Researcher: This site on Hymenobacter thioredoxin mixes greasy side chains with charged and polar ones, so a binder has to cover the grease without stranding a charge away from water.

The target is: MTFVSQLSPPPHTTDTAVLLVLLPITTNDSRQQHRIRVALEQLQQQLSPAIRVLKIDEATHPAVVHSFHAQQLPACVLVRQGVELWRQQGLPDAENEVALLLSKLTYNDPTCTVS

The starting nanobody is: QVQLQESGGGLVQAGGSLRLSCVASGRISDNAIIVWFRQAPGKERKFVAAIIREFVVYAESVKGRFTISRDNAKNTVHLQMNSLKPEDTAVYYCHSSDSDTAPQYWGKGTQVTVSS

The predicted pose of the binder on its target:
């Protein structure tokens, strides 16, 4: 797996971003819930350690989910240090969106480099 | 088998401050969602604030006045309540849930009374 940021990050890796996956009050069948769980676990493995994937169910936390004002659920929202960096409707696609999500986080500490 | 205990409630004058604490007596995941709710007499329980790792969410009625924070070393979540108003009078409940394990836990509540 090869992914390269423009600058080497310093040893400052404690700022783990979170991809919040907002799930609707489900229509539910257990097969769909299982597919979602498996997909998110696979995505988590590819995003570690830079991004932590967390799901939030509308059934359990409607006020939290609604506070994001997503037009449709499911949706996902990338946040870091309390700031929203990016969002999309729909579930994240592990094959196509890992590089995209990591690119939203390309975090280069402006250390001693003078431009 | 997590037990939550709220503390820090009391009687305060309008404009005053209180700091609520919610201490967990068991394992709480770093990824757990910790939520404060409140319930005024005769009313439905209402969302106040939530914290998920470092991400925080507030109800509109408390934005700018309340701050939720988490102390993982002490397994504690705090709700700092400033500029209190009589309409903040309620029993405040701490709630914890974990996306992986499903169980939810509620504290017994702590009374906050704001006099005008």
């Amino acid at each position: 797996m090869t992914f390269v940021s423009q600058l080497s990050p310093p040893p400052h890796t404690t700022d783990t971003a979170v991809l919040l996956v907002l799930l609707p009050i489900t229509t539910n069948d257990s097969r769909q819930q299982h597919r979602i769980r498996v997909a998110l676990e696979q995505l988590q493995q590819q995003l570690s350690p830079a991004i932590r994937v967390l799901k939030i169910d509308e059934a359990t936390h409607p006020a939290v989910v609604h506070s994001f004002h997503a037009q449709q659920l499911p949706a996902c929202v990338l946040v870091r240090q309390g700031v929203e960096l990016w969002r999309q409707q729909g579930l994240p696609d592990a094959e196509n969106e890992v590089a995209l999500l990591l690119s939203k986080l390309t975090y280069n500490d402006p250390t001693c480099t003078v431009s | 088998q997590v037990q939550l205990q709220e503390s820090g409630g009391g009687l305060v004058q309008a404009g005053g401050s209180l700091r609520l604490s919610c201490v967990a007596s068991g394992r709480i995941s770093d990824n757990a969602i910790i939520v404060w709710f409140r319930q005024a007499p005769g009313k439905e329980r209402k969302f106040v604030a939530a914290i998920i790792r470092e991400f925080v969410v507030y109800a509109e009625s408390v934005k700018g006045r309340f701050t939720i924070s988490r102390d993982n070393a002490k397994n504690t979540v705090h709700l700092q309540m400033n500029s209190l108003k009589p309409e903040d009078t309620a029993v405040y409940y701490c709630h914890s849930s974990d996306s992986d394990t499903a169980p939810q836990y509620w504290g017994k509540g702590t009374q906050v009374t704001v006099s005008s």

Modeller: All structures and binding outcomes here are computed, with nothing measured. Numbering runs sequentially along each chain rather than by an antibody scheme. Every substitution is in the binder, and each mutant is compared with the parent sequence, the best design so far.

Researcher: Binder Asn31, in CDR1, rests on target Arg52 and Leu54, while Phe55, in CDR2, covers target Phe68, Val79 and Gly82. Which way do N31S and F55Q push binding?

Modeller: Sharply downward, in the prediction, and no reliable pose emerges. Polar glutamine probably suits that greasy patch poorly, though the shorter serine may contribute.

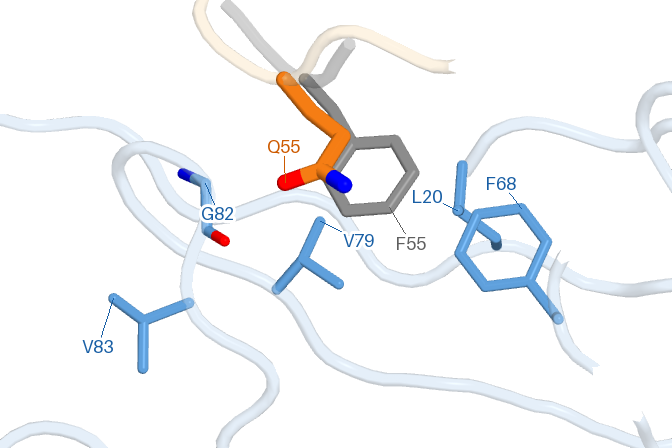
F55Q near target Phe68, Val79 and Gly82, with the old side chain gray, the new one orange and target residues blue. Dashes in these pictures mark polar contacts in a single prediction; a bond that most other predictions lack is treated as absent in the text.

Researcher: Binder Arg53, in CDR2, lies against target Val18, near the like charge of target Arg52. Ser97, in CDR3, hydrogen-bonds to target His61. Are R53G and S97W good or bad?

Modeller: Very bad for predicted binding, with no dependable placement. Glycine removes a side chain and loosens the loop, while tryptophan replaces a small hydroxyl with a bulky ring. Either could be responsible.

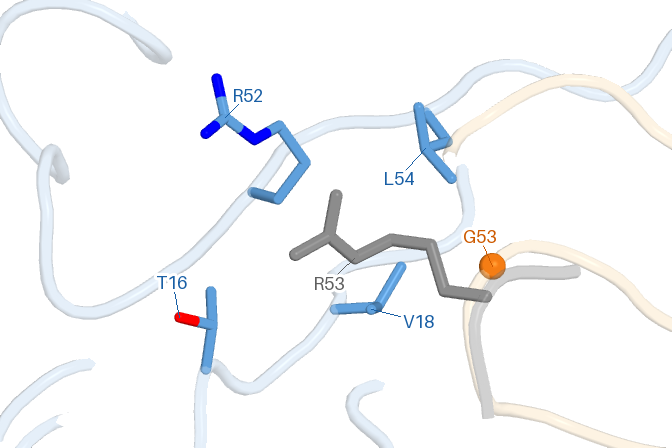
R53G overlaid on the parent pose, near target Val18 and Arg52.

Researcher: Binder Ile33, in CDR1, sits on target Ile56 and His61, and Ser99, in CDR3, grazes target Lys55. Is I33V with S99A better, worse or the same?

Modeller: Predicted to be worse, and the pose is uncertain. Valine is one carbon shorter and may underfill the contact, but the lost serine hydroxyl could also matter.

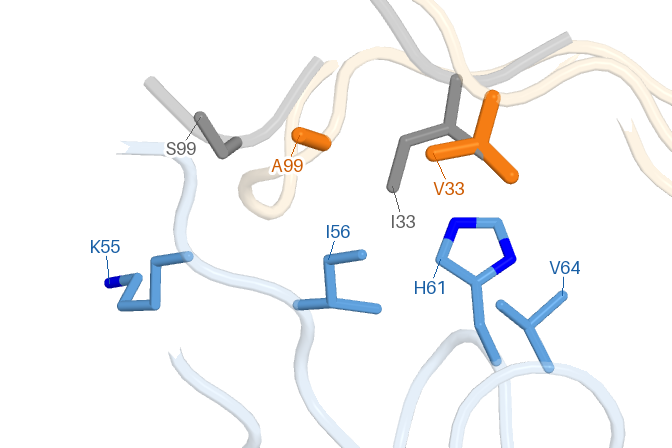
I33V and S99A with target Lys55, Ile56 and His61.

Researcher: Binder Val57, in CDR2, only brushes target Val64 and Ser67, as Gln104, in CDR3, does target Thr60. Would V57H and Q104M compromise the hold?

Modeller: Yes, severely, according to the model, which finds no convincing pose. Histidine may crowd the target's helix, but such light contacts explain little.

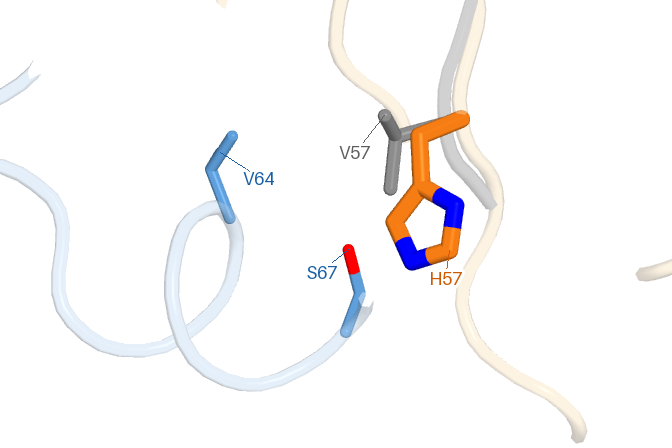
V57H overlaid on the parent pose, beside target Val64 and Ser67.

Researcher: I33E alters the contact with target Ile56 and His61, and F55V the one with target Phe68, Val79 and Gly82. Where does binding go?

Modeller: The prediction falls steeply, leaving no trustworthy pose. A carboxylate is costly to bury against isoleucine, and valine has less reach than phenylalanine, so both are suspects.

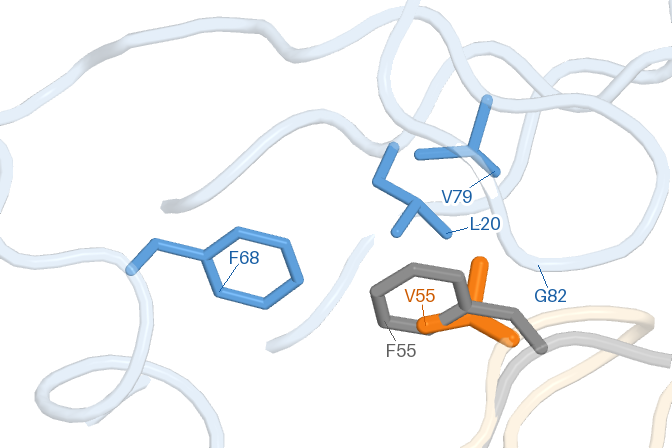
F55V overlaid on the parent pose, near target Phe68, Val79 and Gly82.

Researcher: N31D changes the residue on target Arg52 and Leu54, and F55L the ring on target Phe68, Val79 and Gly82. Good or bad?

Modeller: Good for predicted binding, so this becomes the parent sequence. Binder Asp31 keeps both contacts and adds a salt bridge to target Arg52, which binder Arg53 now also touches. Leu55 stays on target Phe68. The charge pair is a plausible cause, with leucine preserving greasy cover, but neither substitution appears alone.

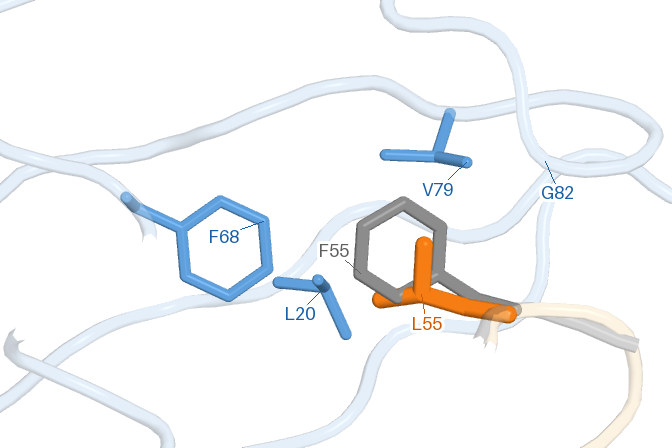
F55L beside target Leu20, Phe68, Val79 and Gly82.

Researcher: Binder Val57 now skims target Ser67, and Ser99 skims target Leu54 and Lys55. How does V57N with S99I compare?

Modeller: Far worse, as modelled. Binder Asn57 rests on target Ser67 and hydrogen-bonds to it, and Ile99 presses on target Leu54 and Lys55, but Asp31 loses its packing against target Arg52. The bulkier isoleucine may disturb that neighboring contact.

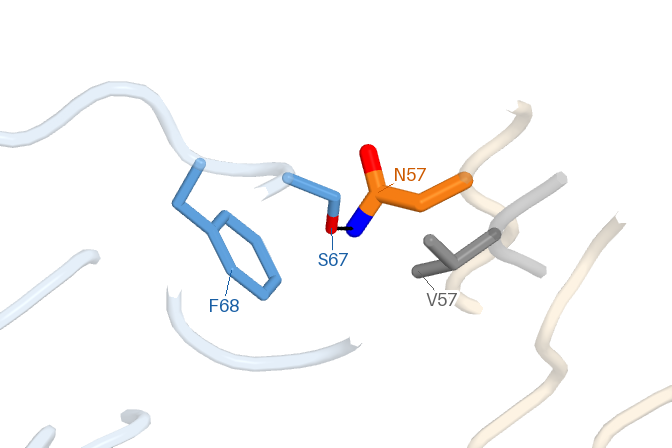
V57N next to target Ser67 and Phe68.

Researcher: Binder Val56, in CDR2, has no lasting target contact, and Val57 skims target Ser67. Would V56A with V57N weaken the hold?

Modeller: Unlikely; it is predicted to tighten, and both substitutions join the parent sequence. Binder Asn57 hydrogen-bonds to target Ser67 and nestles against it and Phe68, while Ala56 has no steady contact. Along that target helix, binder Ile33 gains Val64, Phe47 gains Ser67 and Ile52 gains Phe68. Binder Asp31 and Arg53 stop packing against target Arg52, though the salt bridge survives.

The amide seems to suit the helix's hydroxyl, and Ala56 may help the loop settle. Since Asn57 appears in both mutants, the previous drop probably reflects S99I or the absence of V56A.

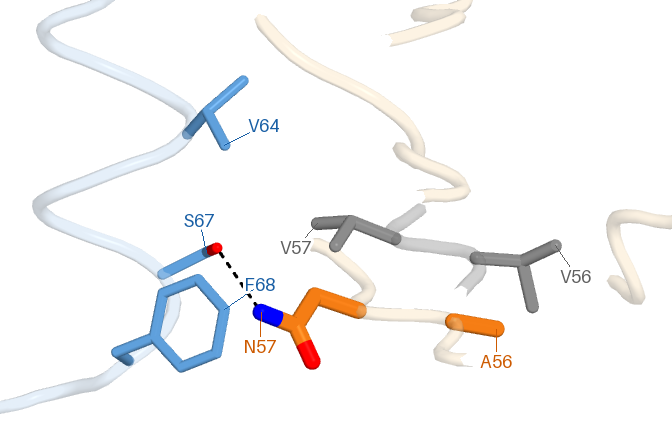
V57N and V56A with target Val64, Ser67 and Phe68.

Researcher: Binder Arg53 lies on target Val18 near target Arg52, and Glu54, in CDR2, touches target Gln81. In which direction do R53Q and E54K move binding?

Modeller: Essentially nowhere in the prediction, so the parent sequence stays. Both contacts persist, the like-charge pairing disappears, and binder Ile52 adds target Val64. Charge seems to matter little here, unless the two effects cancel.

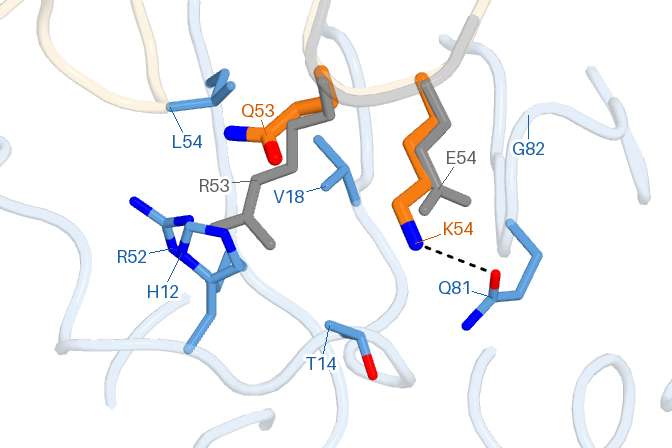
R53Q and E54K near target Val18, Arg52 and Gln81.

Researcher: Binder Asp30, in CDR1, makes no steady contact, and Arg53 leans on target Val18. Do D30I and R53K help or harm?

Modeller: They harm predicted binding. Binder Ile30 finds no steady partner, and Lys53 keeps both the Val18 contact and the nearby like charge. The contacts don't explain the decline.

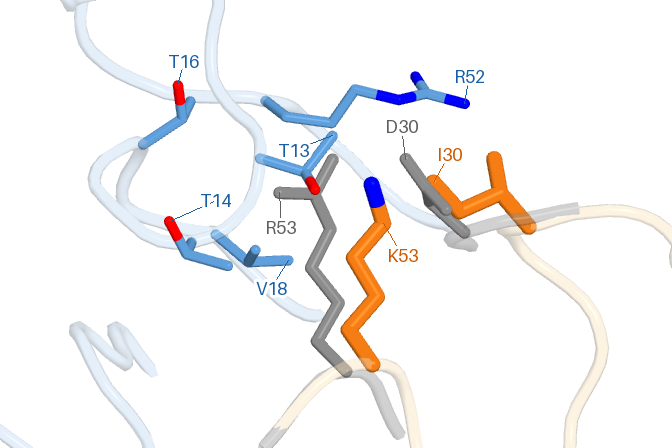
R53K and D30I near target Thr14, Val18 and Arg52.

Researcher: Binder Ile33 touches target Ile56, His61 and Val64, and Asn57 engages target Ser67 and Phe68. Is I33Y with N57Y better, worse or level?

Modeller: Much worse by computation, with no settled pose. Two large rings probably overfill spaces that suit smaller side chains, though one might be enough.

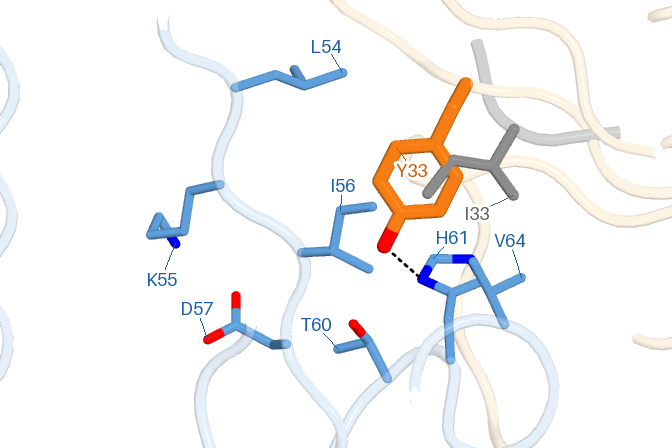
I33Y among target Ile56, His61 and Val64.

Researcher: I33E replaces the residue on target Ile56, His61 and Val64, and E54N the one on target Gln81. Is the hold at risk?

Modeller: Yes, a large loss is expected, and the placement is unreliable. Binder position 54 accepts lysine in an earlier mutant, so suspicion falls on burying Glu33 among greasy side chains.

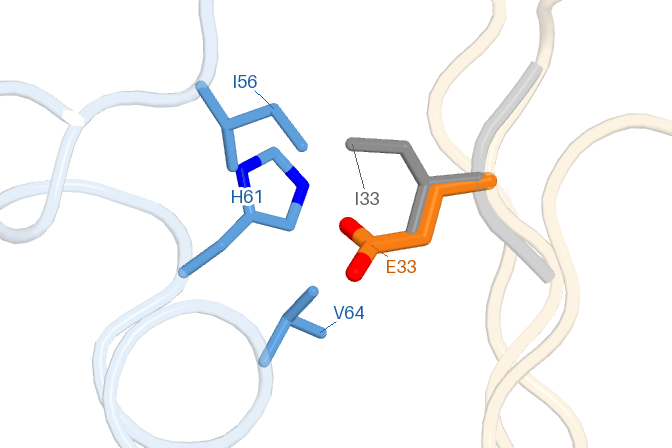
I33E overlaid on the parent pose, by target Ile56, His61 and Val64.

Researcher: Binder Asp30 has no regular partner, and Ile52, in CDR2, meets target Phe68. Which way do D30N and I52L take binding?

Modeller: A long way down, the model predicts. Binder Asn30 remains unengaged, while Leu52 trades target Phe68 for Leu20 and Leu54 on the strands. The different branching may unseat CDR2 from the helix, although both mutants lacking Asp30 fare poorly, so that loss could matter too.

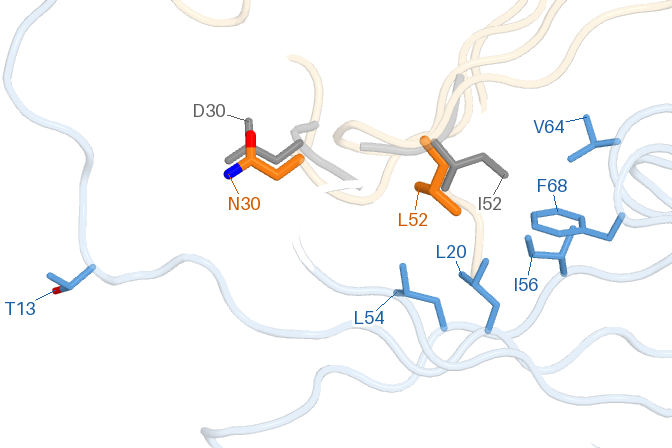
I52L and D30N with target Leu20, Leu54 and Phe68.

Researcher: R53H changes the residue on target Val18, and E54T the one on target Gln81. Good or bad?

Modeller: Neither, as predicted, so nothing carries forward. Both contacts remain, binder Thr54 adds a hydrogen bond to the backbone of target Gly82, and binder Ile52 picks up target Val64. The new bond may merely replace one to water.

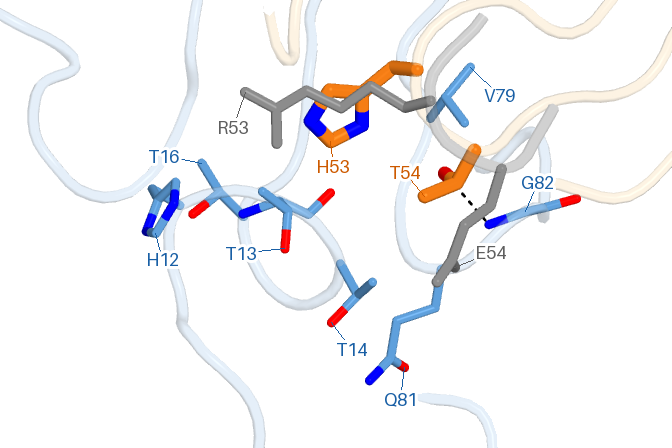
R53H and E54T near target Val79, Gln81 and Gly82.

Researcher: Binder Arg53 sits on target Val18 near target Arg52, and Leu55 now covers target Phe68 and Val79. How does R53D with L55F measure up?

Modeller: About the same in predicted binding, and the parent sequence stands. Binder Asp53 keeps Val18 and forms a salt bridge with target Arg52. Phe55 extends its cover to target Gly82, Val83 and Glu84, and binder Ala50 reaches target Val64. The cost of stripping water from these polar groups may offset the added contacts.

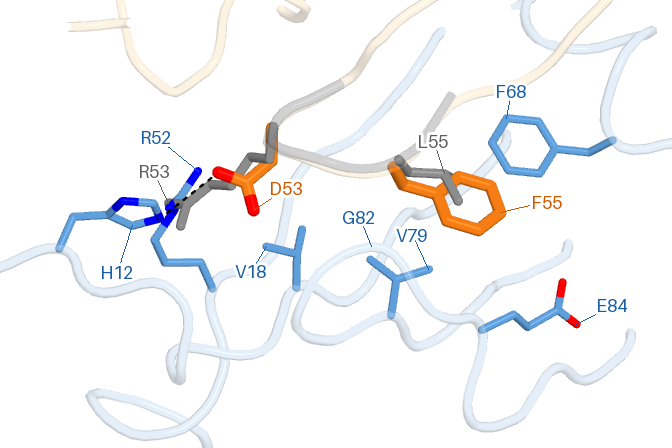
L55F and R53D with target Val18, Arg52, Phe68 and Val79.

Researcher: Binder Ile52 meets target Phe68, and Ser97 hydrogen-bonds to target His61. Would I52W and S97T loosen the grip?

Modeller: Yes, greatly, in the prediction, and no credible pose remains. Tryptophan may be too large here. Threonine keeps a hydroxyl, but its extra methyl could also interfere.

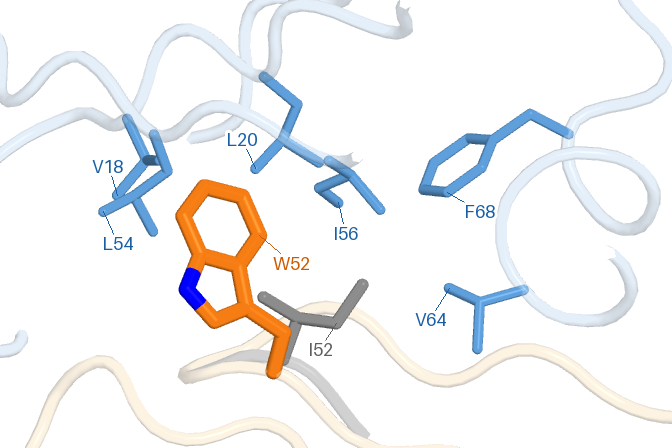
I52W overlaid on the parent pose, among target Leu20, Val64 and Phe68.

Researcher: Binder Leu55 covers target Phe68 and Val79, and Asn57 hydrogen-bonds to target Ser67. Where do L55D and N57T send binding?

Modeller: Steeply downward, as computed, without a reliable pose. Aspartate would put a charge on a greasy patch, and threonine may not reach the serine as asparagine does.

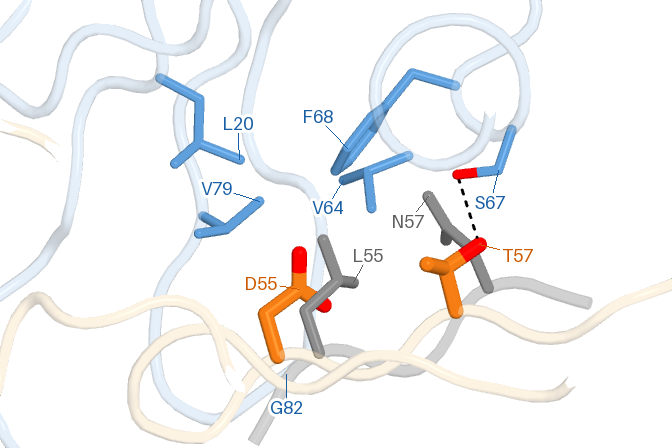
L55D and N57T near target Ser67, Phe68 and Val79.

Researcher: Binder Ile52 and Leu55 both touch target Phe68, and Leu55 also touches target Val79. Are I52L and L55V good or bad?

Modeller: Very bad, the model suggests. Both leave Phe68: binder Leu52 moves to target Leu54 and Ile56, and Val55 lies on target Val18, Leu20 and Val79. Binder Ile33 loses target Val64, Glu54 swaps target Gln81 for Thr13, and Arg53 gains target Arg52 and Leu54. The binder appears to slide from the helix toward the strands, so shape probably matters as well as greasiness.

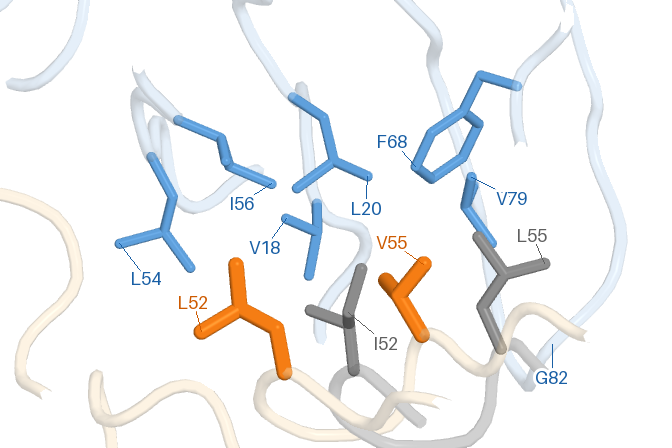
L55V and I52L with target Val18, Leu20, Leu54 and Phe68.

Researcher: In CDR3, binder Ser99 brushes target Leu54, Lys55 and Ile56, and Asp100 brushes target Lys55. Is S99T with D100E better, worse or the same?

Modeller: Much the same, by prediction, so neither is kept. Binder Thr99 settles on target Leu54, while Glu100 has no steady contact. These conservative changes probably alter little at the interface's edge.

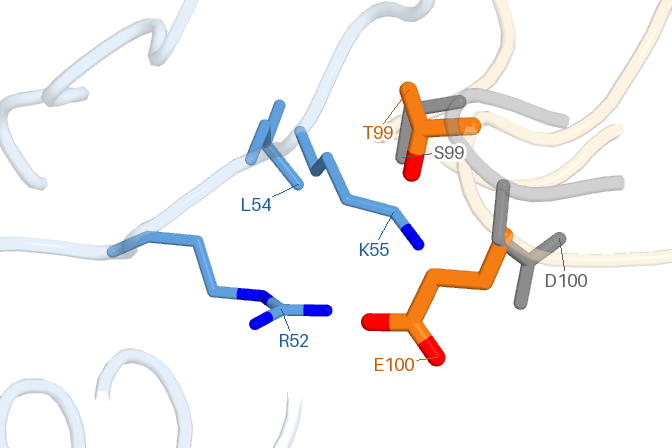
S99T and D100E near target Arg52, Leu54 and Lys55.

Researcher: Which design comes out best, and what does this target want?

Modeller: The best carries N31D, F55L, V56A and V57N. It is predicted to bind far better than the start, with moderate confidence in its interface.

Its sequence is: QVQLQESGGGLVQAGGSLRLSCVASGRISDDAIIVWFRQAPGKERKFVAAIIRELANYAESVKGRFTISRDNAKNTVHLQMNSLKPEDTAVYYCHSSDSDTAPQYWGKGTQVTVSS

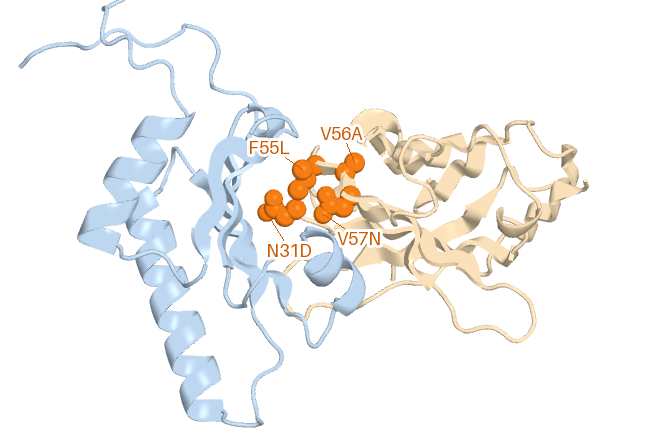
The final complex, with the target pale blue, the binder pale orange and side chains that differ from the start as orange spheres.

Modeller: The predictions favor close greasy cover of the target's helix and its surroundings: binder Ile33 on target Ile56, His61 and Val64, framework Phe47 on target Ala63 and Ser67, Ile52 on target Phe68, and leucine or phenylalanine at binder position 55 on target Phe68 and Val79. Around these they favor compact polar partners, with binder Asp31 facing target Arg52, Asn57 facing target Ser67 and Ser97 facing target His61. Binder positions 53 and 54 accept varied chemistry, but extra polar bonds there bring no evident gain.

Because the substitutions come in pairs, individual blame is tentative. Still, the predictions discourage charge at binder position 33, polar side chains or valine at 55, large rings at 33, 52, 57 or 97, isoleucine at 99, and changes that draw CDR2 away from target Phe68.